# Mutating a minibinder against a ribosomal RNA methylase domain protein

The target is a ribosomal RNA adenine methylase transferase N-terminal domain-containing protein from Pseudomonadota, possibly a single domain of it: MQNPGAASLALFTREIWANPRAMGAACPSAPSLASHMAAHVPLDRDGLVIELGGGTGAVTAALLKHGIPPWKLVVIERSPTLAHHLRQRFPQLRVVQGDAAQLAQLLDHDRPRGVSSIVSSLPLRSLHPTTTRAIAQQLETLLQPGSLLVQYTYDLRGVPPRLLPHFRRRSTRIVWGNLPPARVEVFERE

The starting binder has 64 residues: SSEEELIEEIIEALEELARESGELDIEIKGDGVSPEAIEIIFSENTSPAVKQEARQIIEDVLNQ

Folding the sequences together gives this model.
Amino acid sequence: MQNPGAASLALFTREIWANPRAMGAACPSAPSLASHMAAHVPLDRDGLVIELGGGTGAVTAALLKHGIPPWKLVVIERSPTLAHHLRQRFPQLRVVQGDAAQLAQLLDHDRPRGVSSIVSSLPLRSLHPTTTRAIAQQLETLLQPGSLLVQYTYDLRGVPPRLLPHFRRRSTRIVWGNLPPARVEVFERE
Amino acid sequence: SSEEELIEEIIEALEELARESGELDIEIKGDGVSPEAIEIIFSENTSPAVKQEARQIIEDVLNQ
Repeated sequence: MQNPGAASLALFTREIWANPRAMGAACPSAPSLASHMAAHVPLDRDGLVIELGGGTGAVTAALLKHGIPPWKLVVIERSPTLAHHLRQRFPQLRVVQGDAAQLAQLLDHDRPRGVSSIVSSLPLRSLHPTTTRAIAQQLETLLQPGSLLVQYTYDLRGVPPRLLPHFRRRSTRIVWGNLPPARVEVFERE
Repeated sequence: SSEEELIEEIIEALEELARESGELDIEIKGDGVSPEAIEIIFSENTSPAVKQEARQIIEDVLNQ
């Protein structure tokens, strides 16, 4: 069977992306996307929880509401403007302005604690391949086998397996009711 | 893998229902290996009518 549904899904995704005002402002982020992301993060493990690409803080807030203690949550944000916003919104959190391609270096002062989970909104499929490869290597270096990566994307094809070769996908979810629709995937470090 | 292919077939088959209803939200779990280990979980925000249609679509995919 040819894959005509894949072409339809891609077209649906492109229409949503092409009209951001029709998507975003009229439907405030339903707690379901950020809540789905946060719900996958275990509360009973040692080590830091790292959020990549904190944005305006919707997932950050959901992680705190989920029960992640503020001292365990570190937010990495490349944009100086967004990092400043996150620090103002969450004065109790460590917000590190930096590039996820250098994540281990950014976390150098936290070596004894380790990393138990990473939550990411980075657009791995859209980044330059060299950048994506660097980020993937940081993730596999920092996450021990059995630890989780929770990734969301507005590219409903998800993360292709070749971009995360040392991870196994445990679950995938498309939040169709989100505007735009989003795909949330949970990967386990192998 | 055949598990990954099956998951994407299910997602593809649900595309029109999801777009038209605006409320379909499912999680598909698996072990990364066995298609028979796939578990499909509907969110509580999905109405019973949409769940019933989605189940029929999924069943049709599984019975091909």

The site centers on a target strand running from Arg168 to Val175, with Trp176 in the adjoining loop and Arg183 nearby. Binder residues Ile26, Ile28 and Gly30 pair their backbones with target Ile174, Thr172 and Arg170, respectively. From the binder's first helix, Glu8 forms salt bridges with target Arg169 and Arg183, Ile11 rests on Ile174, and Ala18 meets Trp176. Residues numbered above 64 always belong to the target.

All structures and binding outcomes here come from computation, not measurement. Each design is made from the incumbent, the best design so far, and compared with it.

## D25E + K29V

What follows from lengthening a binder loop acid and replacing a strand lysine with valine?

The modelled interaction gets weaker with D25E + K29V, so the starting design stays. In it, Asp25 forms a salt bridge with target Arg173 and Lys29 lies against Ser171. The variant cannot be placed reliably, and the loss could reflect a disturbance of either contact.

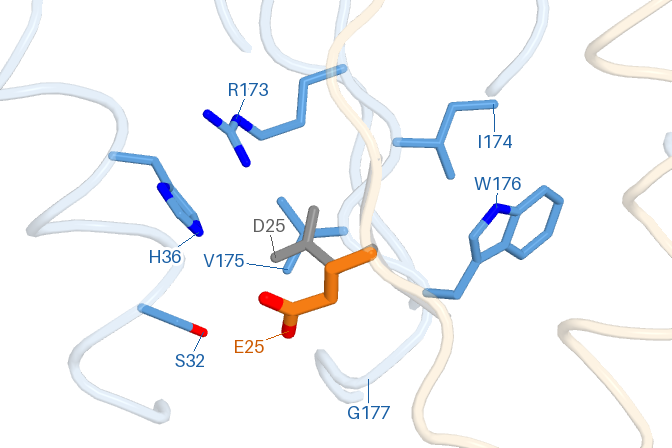
D25E is overlaid on the earlier pose, with the old side chain gray, the new one orange, and target residues including His36 and Arg173 blue. These views use one predicted model apiece and draw its polar contacts as dashes; some don't hold up in repeat predictions, and the text doesn't count them.

## E4D + D25N

How does the binder fare with a shorter acid at position 4 and a neutral amide at 25?

E4D + D25N is predicted to be tolerated, with no clear gain, and is not kept. Binder Glu4 only grazes Pro161 and Arg169, whereas Asp4 forms a salt bridge with Arg169. Asn25 trades the Arg173 salt bridge for hydrogen bonds to target His36 and Arg173, while binder Leu14 and Ile26 settle against Trp176. These gains and losses may cancel.

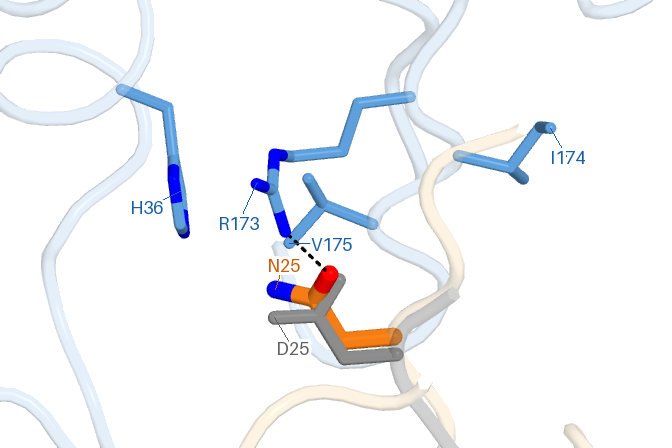
D25N appears beside target His36 and Arg173, with the old binder overlaid on the new pose.

## I26D

What happens when aspartate replaces the binder's loop isoleucine?

I26D underperforms badly in silico and is dropped. Ile26 shares a backbone hydrogen bond with target Ile174, and the variant has no dependable pose. Aspartate offers the same backbone groups, so the likely trouble is a charge placed near the nonpolar Ile174 and Val175.

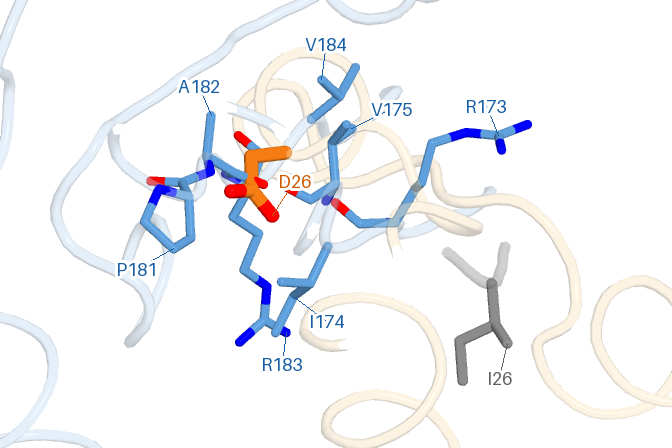
I26D is overlaid on the earlier pose near target Arg173, Ile174 and Val175.

## G30D + Q64W

What is the effect of an acid at binder position 30 and tryptophan at the C-terminus?

G30D + Q64W is predicted to be damaging, and the incumbent stands. Gly30 pairs with the backbone of target Arg170, while Gln64 makes no lasting contact. A side chain at 30 might strain the loop, but the new pose is uncertain and neither mutation is tested alone.

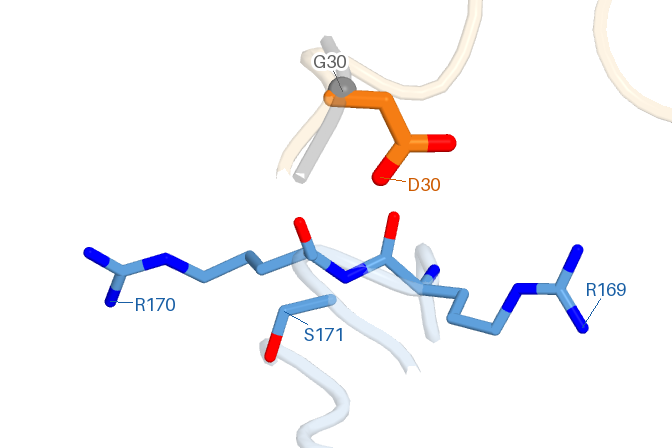
G30D is overlaid on the earlier pose beside target Arg169, Arg170 and Ser171.

## E15Q + G30L

And if leucine takes position 30 while helix residue 15 loses its charge?

With E15Q + G30L, the modelled interaction gets much weaker, and both mutations are discarded. Binder Glu15 only brushes Trp176, which makes the backbone-bonded Gly30 the likelier source of the loss. No trustworthy pose is available to check this.

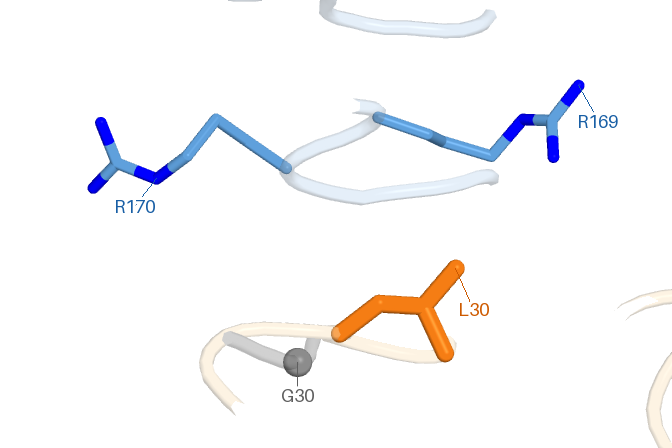
G30L is shown with target Arg169 and Arg170.

## I7V + D31S

How do smaller side chains at binder positions 7 and 31 perform?

I7V + D31S underperforms by a wide margin in silico and is set aside. Ile7, in the helix, lightly touches Arg169 and Thr172, and loop residue Asp31 has a backbone hydrogen bond with Arg168. The variant's placement is unresolved, and these modest contacts do not readily explain so large a loss.

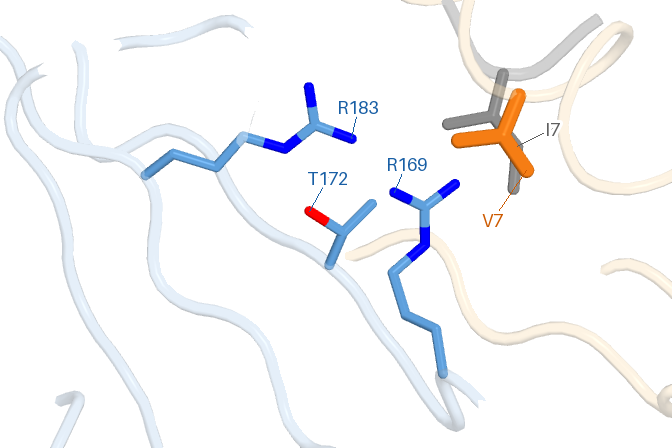
I7V is shown with target Arg169, Thr172 and Arg183.

## I40V + R55E

What comes of trimming a residue in the binder's second strand and reversing a charge in its second helix?

The modelled interaction gets much stronger, and I40V + R55E becomes the incumbent. Neither position holds a steady target contact before or after, yet the pose shifts. Binder Ile11 and Leu14 now press against Trp176 and Leu24 pairs with its backbone, while Glu27 loses its salt bridge to Arg173.

The effect appears indirect. Valine may adjust the fold, or the added negative charge may suit this arginine-rich site, but the two contributions cannot be separated.

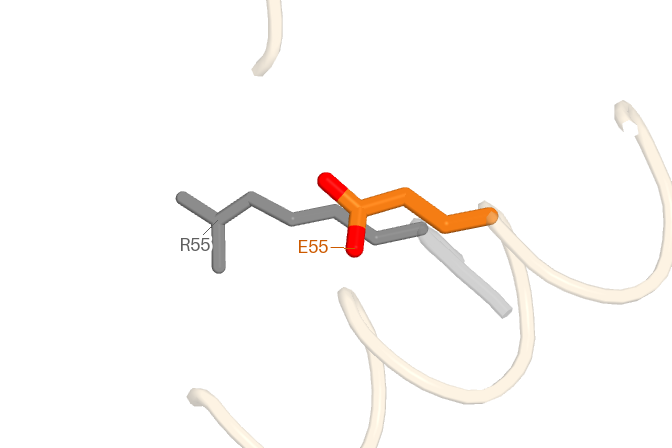
R55E is shown with no target residue close enough to draw.

## E8D + I28T

What if the acid at binder position 8 is shortened and strand residue 28 turns polar?

E8D + I28T is predicted to be severely damaging and is not retained. In the incumbent, Glu8 forms salt bridges with Arg169 and Arg183, and Ile28 pairs with the Thr172 backbone. The variant finds no convincing pose. Aspartate may fall short of the arginines, or threonine may give the strand less hydrophobic support.

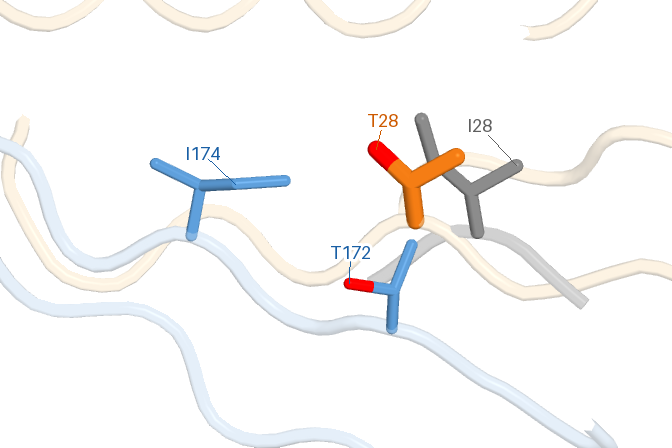
I28T is overlaid on the earlier pose near target Thr172 and Ile174.

## K29E + D31E

How does the binder respond to glutamates at positions 29 and 31?

K29E + D31E greatly underperforms in silico, leaving the incumbent in place. Lys29 only skims Arg170 and Ser171, and Asp31 now just reaches Arg168. Without a reliable new pose the cause is unclear, but extra negative charge is evidently no guarantee of a better prediction.

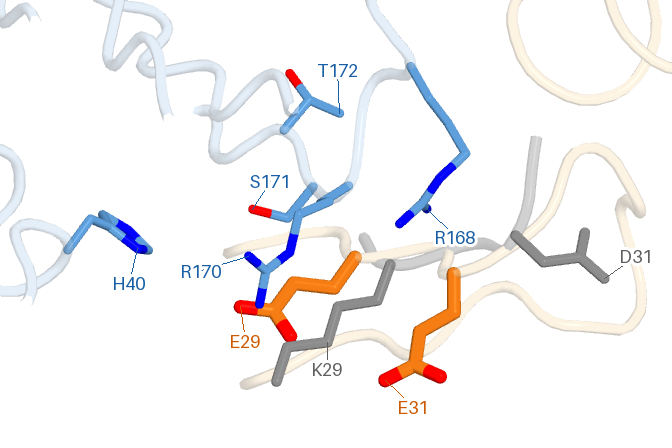
K29E + D31E is overlaid on the earlier pose near target Arg168, Arg170 and Ser171.

## I7Y + E8Q

What do an aromatic ring and a neutral amide do side by side in the binder's first helix?

I7Y + E8Q makes the modelled interaction much weaker and is rejected. Tyr7 sits more fully against Arg169 and Thr172 than isoleucine does. Gln8 touches Arg157 and hydrogen bonds to Arg183, but the salt bridges of Glu8 are gone.

In the shifted pose, binder Leu14 and Leu24 let go of Trp176. New contacts from Ile11 to Arg183, Glu15 to Trp176 and Glu27 to Arg173 apparently fail to compensate.

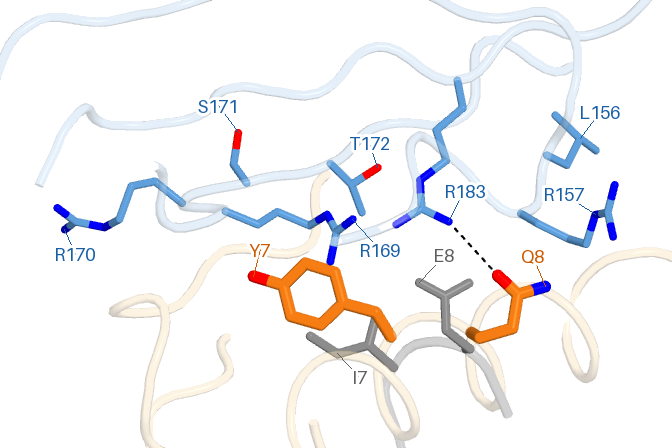
I7Y + E8Q is shown with target Arg157, Arg169, Thr172 and Arg183.

## I11F

How does phenylalanine compare with isoleucine at binder position 11?

I11F outperforms the incumbent in silico and is carried forward. Ile11 contacts Ile174 and Trp176, whereas Phe11 spreads across Thr172, Arg173, Ile174 and Arg183. The broad ring probably covers this stretch of strand better.

As the pose moves, binder Ile7 meets Thr172, Glu27 regains its Arg173 salt bridge, and Asp31 gains a backbone hydrogen bond with Arg170. In exchange, Glu8 loses its bridge to Arg169, and Trp176 loses the Leu14 contact and the Leu24 backbone bond.

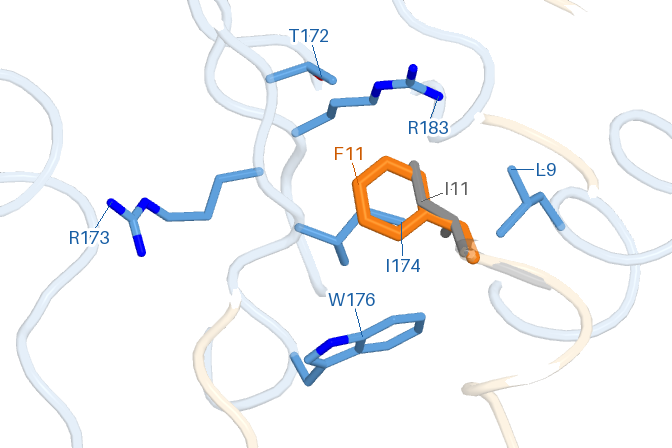
I11F appears with target Thr172, Arg173, Ile174, Trp176 and Arg183, with the old binder overlaid on the new pose.

## F11A + I26L

What results from alanine at binder position 11 together with leucine at 26?

F11A + I26L is predicted to be highly damaging, so the incumbent remains. Phe11 lies across the target strand, while Ile26 by now only grazes Thr172, Arg173 and Ile174. The variant cannot be positioned with confidence, but losing the ring is the more plausible cause, since a methyl group cannot fill its space.

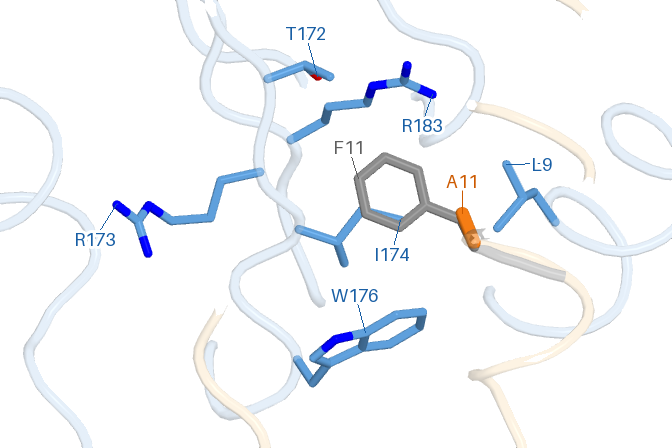
F11A is overlaid on the earlier pose near target Thr172, Ile174 and Arg183.

## A18K

What changes when lysine replaces the binder alanine facing Trp176?

The modelled interaction gets weaker, and A18K is left behind. Lys18 still rests on Trp176, but the pose shifts and binder Ile7 leaves Thr172. A long, positive side chain may fit poorly at an already basic site.

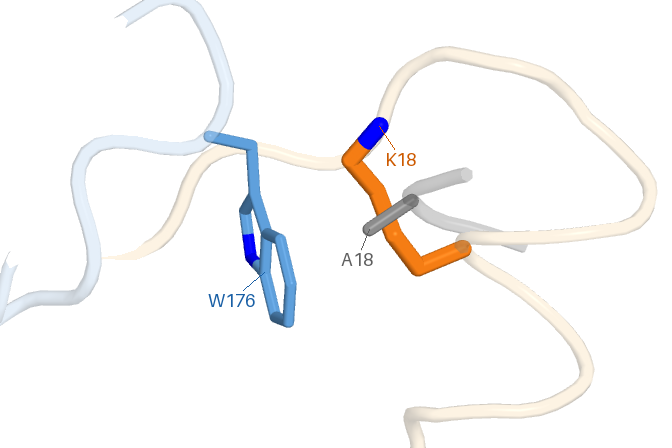
A18K is shown beside target Trp176.

## I26L + S43P

How does leucine at 26 fare alongside proline in another binder loop?

I26L + S43P is predicted to be advantageous and becomes the incumbent. Leu26 touches the target strand as lightly as Ile26 does, and position 43 has no steady contact either way. The pose adjusts so that binder Arg19 meets Trp176, while Ile7 leaves Thr172. Asp25 exchanges its Arg173 salt bridge for a backbone hydrogen bond and leans on Val175.

Proline may stiffen its loop, or leucine may reseat its neighbors, so neither gets sole credit. The result does support blaming F11A for the earlier loss.

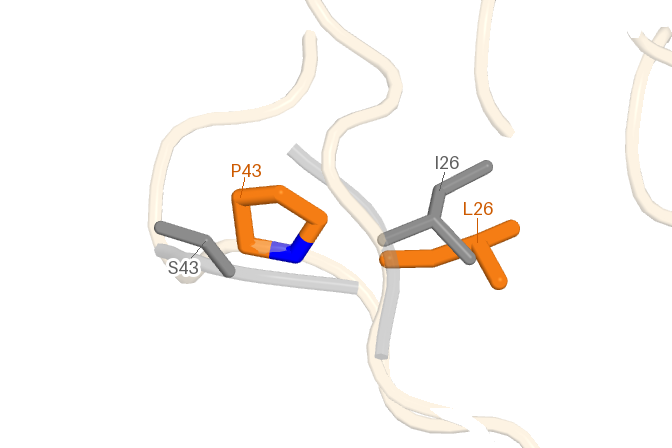
I26L + S43P is shown with no target residue near enough to draw.

## K29Q

What does glutamine do in place of the binder's strand lysine?

K29Q leaves the modelled interaction essentially unchanged and is not adopted. Both side chains merely brush Arg170 and Ser171. Binder Ile7 returns to Thr172, and a backbone hydrogen bond with Arg170 passes from Asp31 to Gly30. The positive charge at 29 seems dispensable.

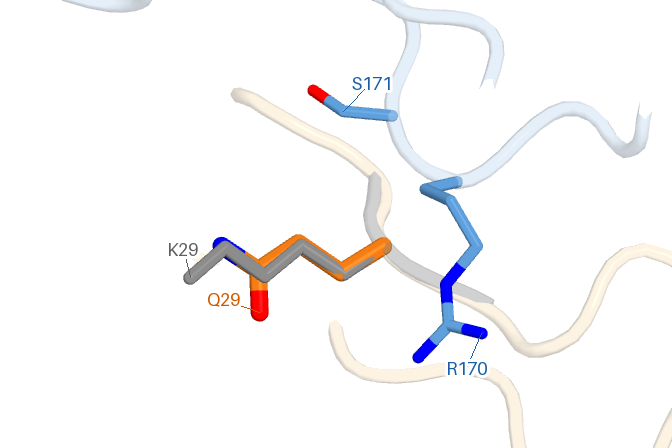
K29Q appears beside target Arg170 and Ser171, with the old binder overlaid on the new pose.

## G30A

What is the effect of adding a methyl group at binder position 30?

G30A underperforms sharply in silico, and glycine stays. Gly30 pairs with the Arg170 backbone, whereas the alanine variant has no reliable pose. This single mutation agrees with the losses seen in the aspartate and leucine designs, suggesting that the loop needs glycine's small size or its unusual backbone angles.

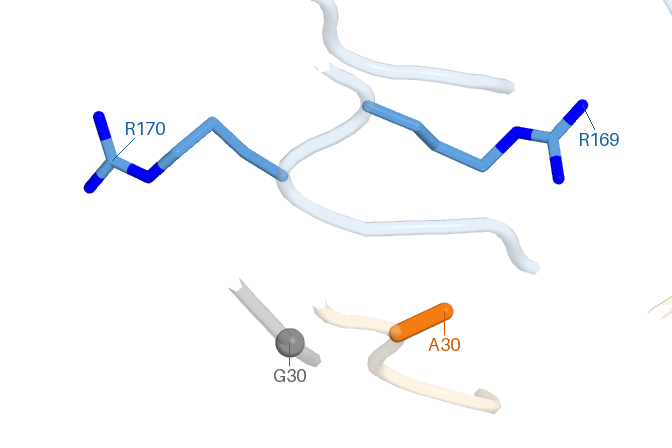
G30A is shown with target Arg169 and Arg170.

## I11F + I26L + I40V + S43P + R55E

The best design overall carries these mutations: SSEEELIEEIFEALEELARESGELDLEIKGDGVSPEAIEVIFPENTSPAVKQEAEQIIEDVLNQ

It far outperforms the starting binder in silico, and its interface is predicted with confidence.

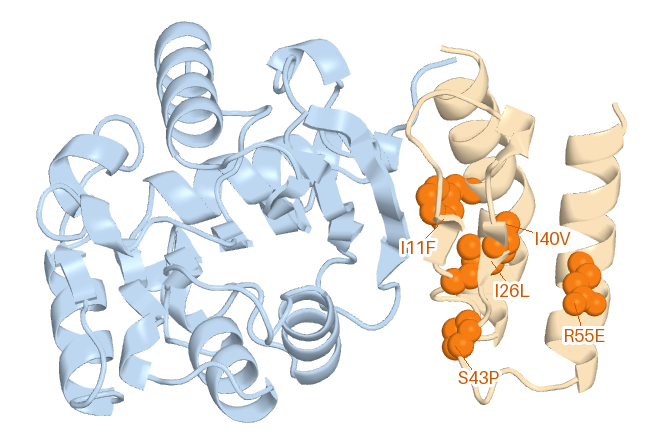
The whole final complex shows the target in pale blue and the binder in pale orange, with side chains that differ from the start as orange spheres.

The predictions favor a binder that pairs its backbone with the target strand, through Ile28 to Thr172, Gly30 to Arg170 and Gly32 to Arg169. Over that strand they prefer an aromatic ring at position 11, with glutamates at 8 and 27 meeting Arg183 and Arg173. Binder Glu15, Ala18 and Arg19 gather around Trp176, and Asp25 hydrogen bonds to its backbone. Hydrophobic residues at 26 and 28 are favored, as is retaining Val40, Pro43 and Glu55 away from the interface, although their individual roles are unresolved.

The predictions argue against replacing Gly30, putting aspartate at 26 or putting lysine at 18. Less certainly, because the mutations come in pairs, they also discourage shrinking position 11 to alanine, shortening or neutralizing Glu8, and replacing Asp31.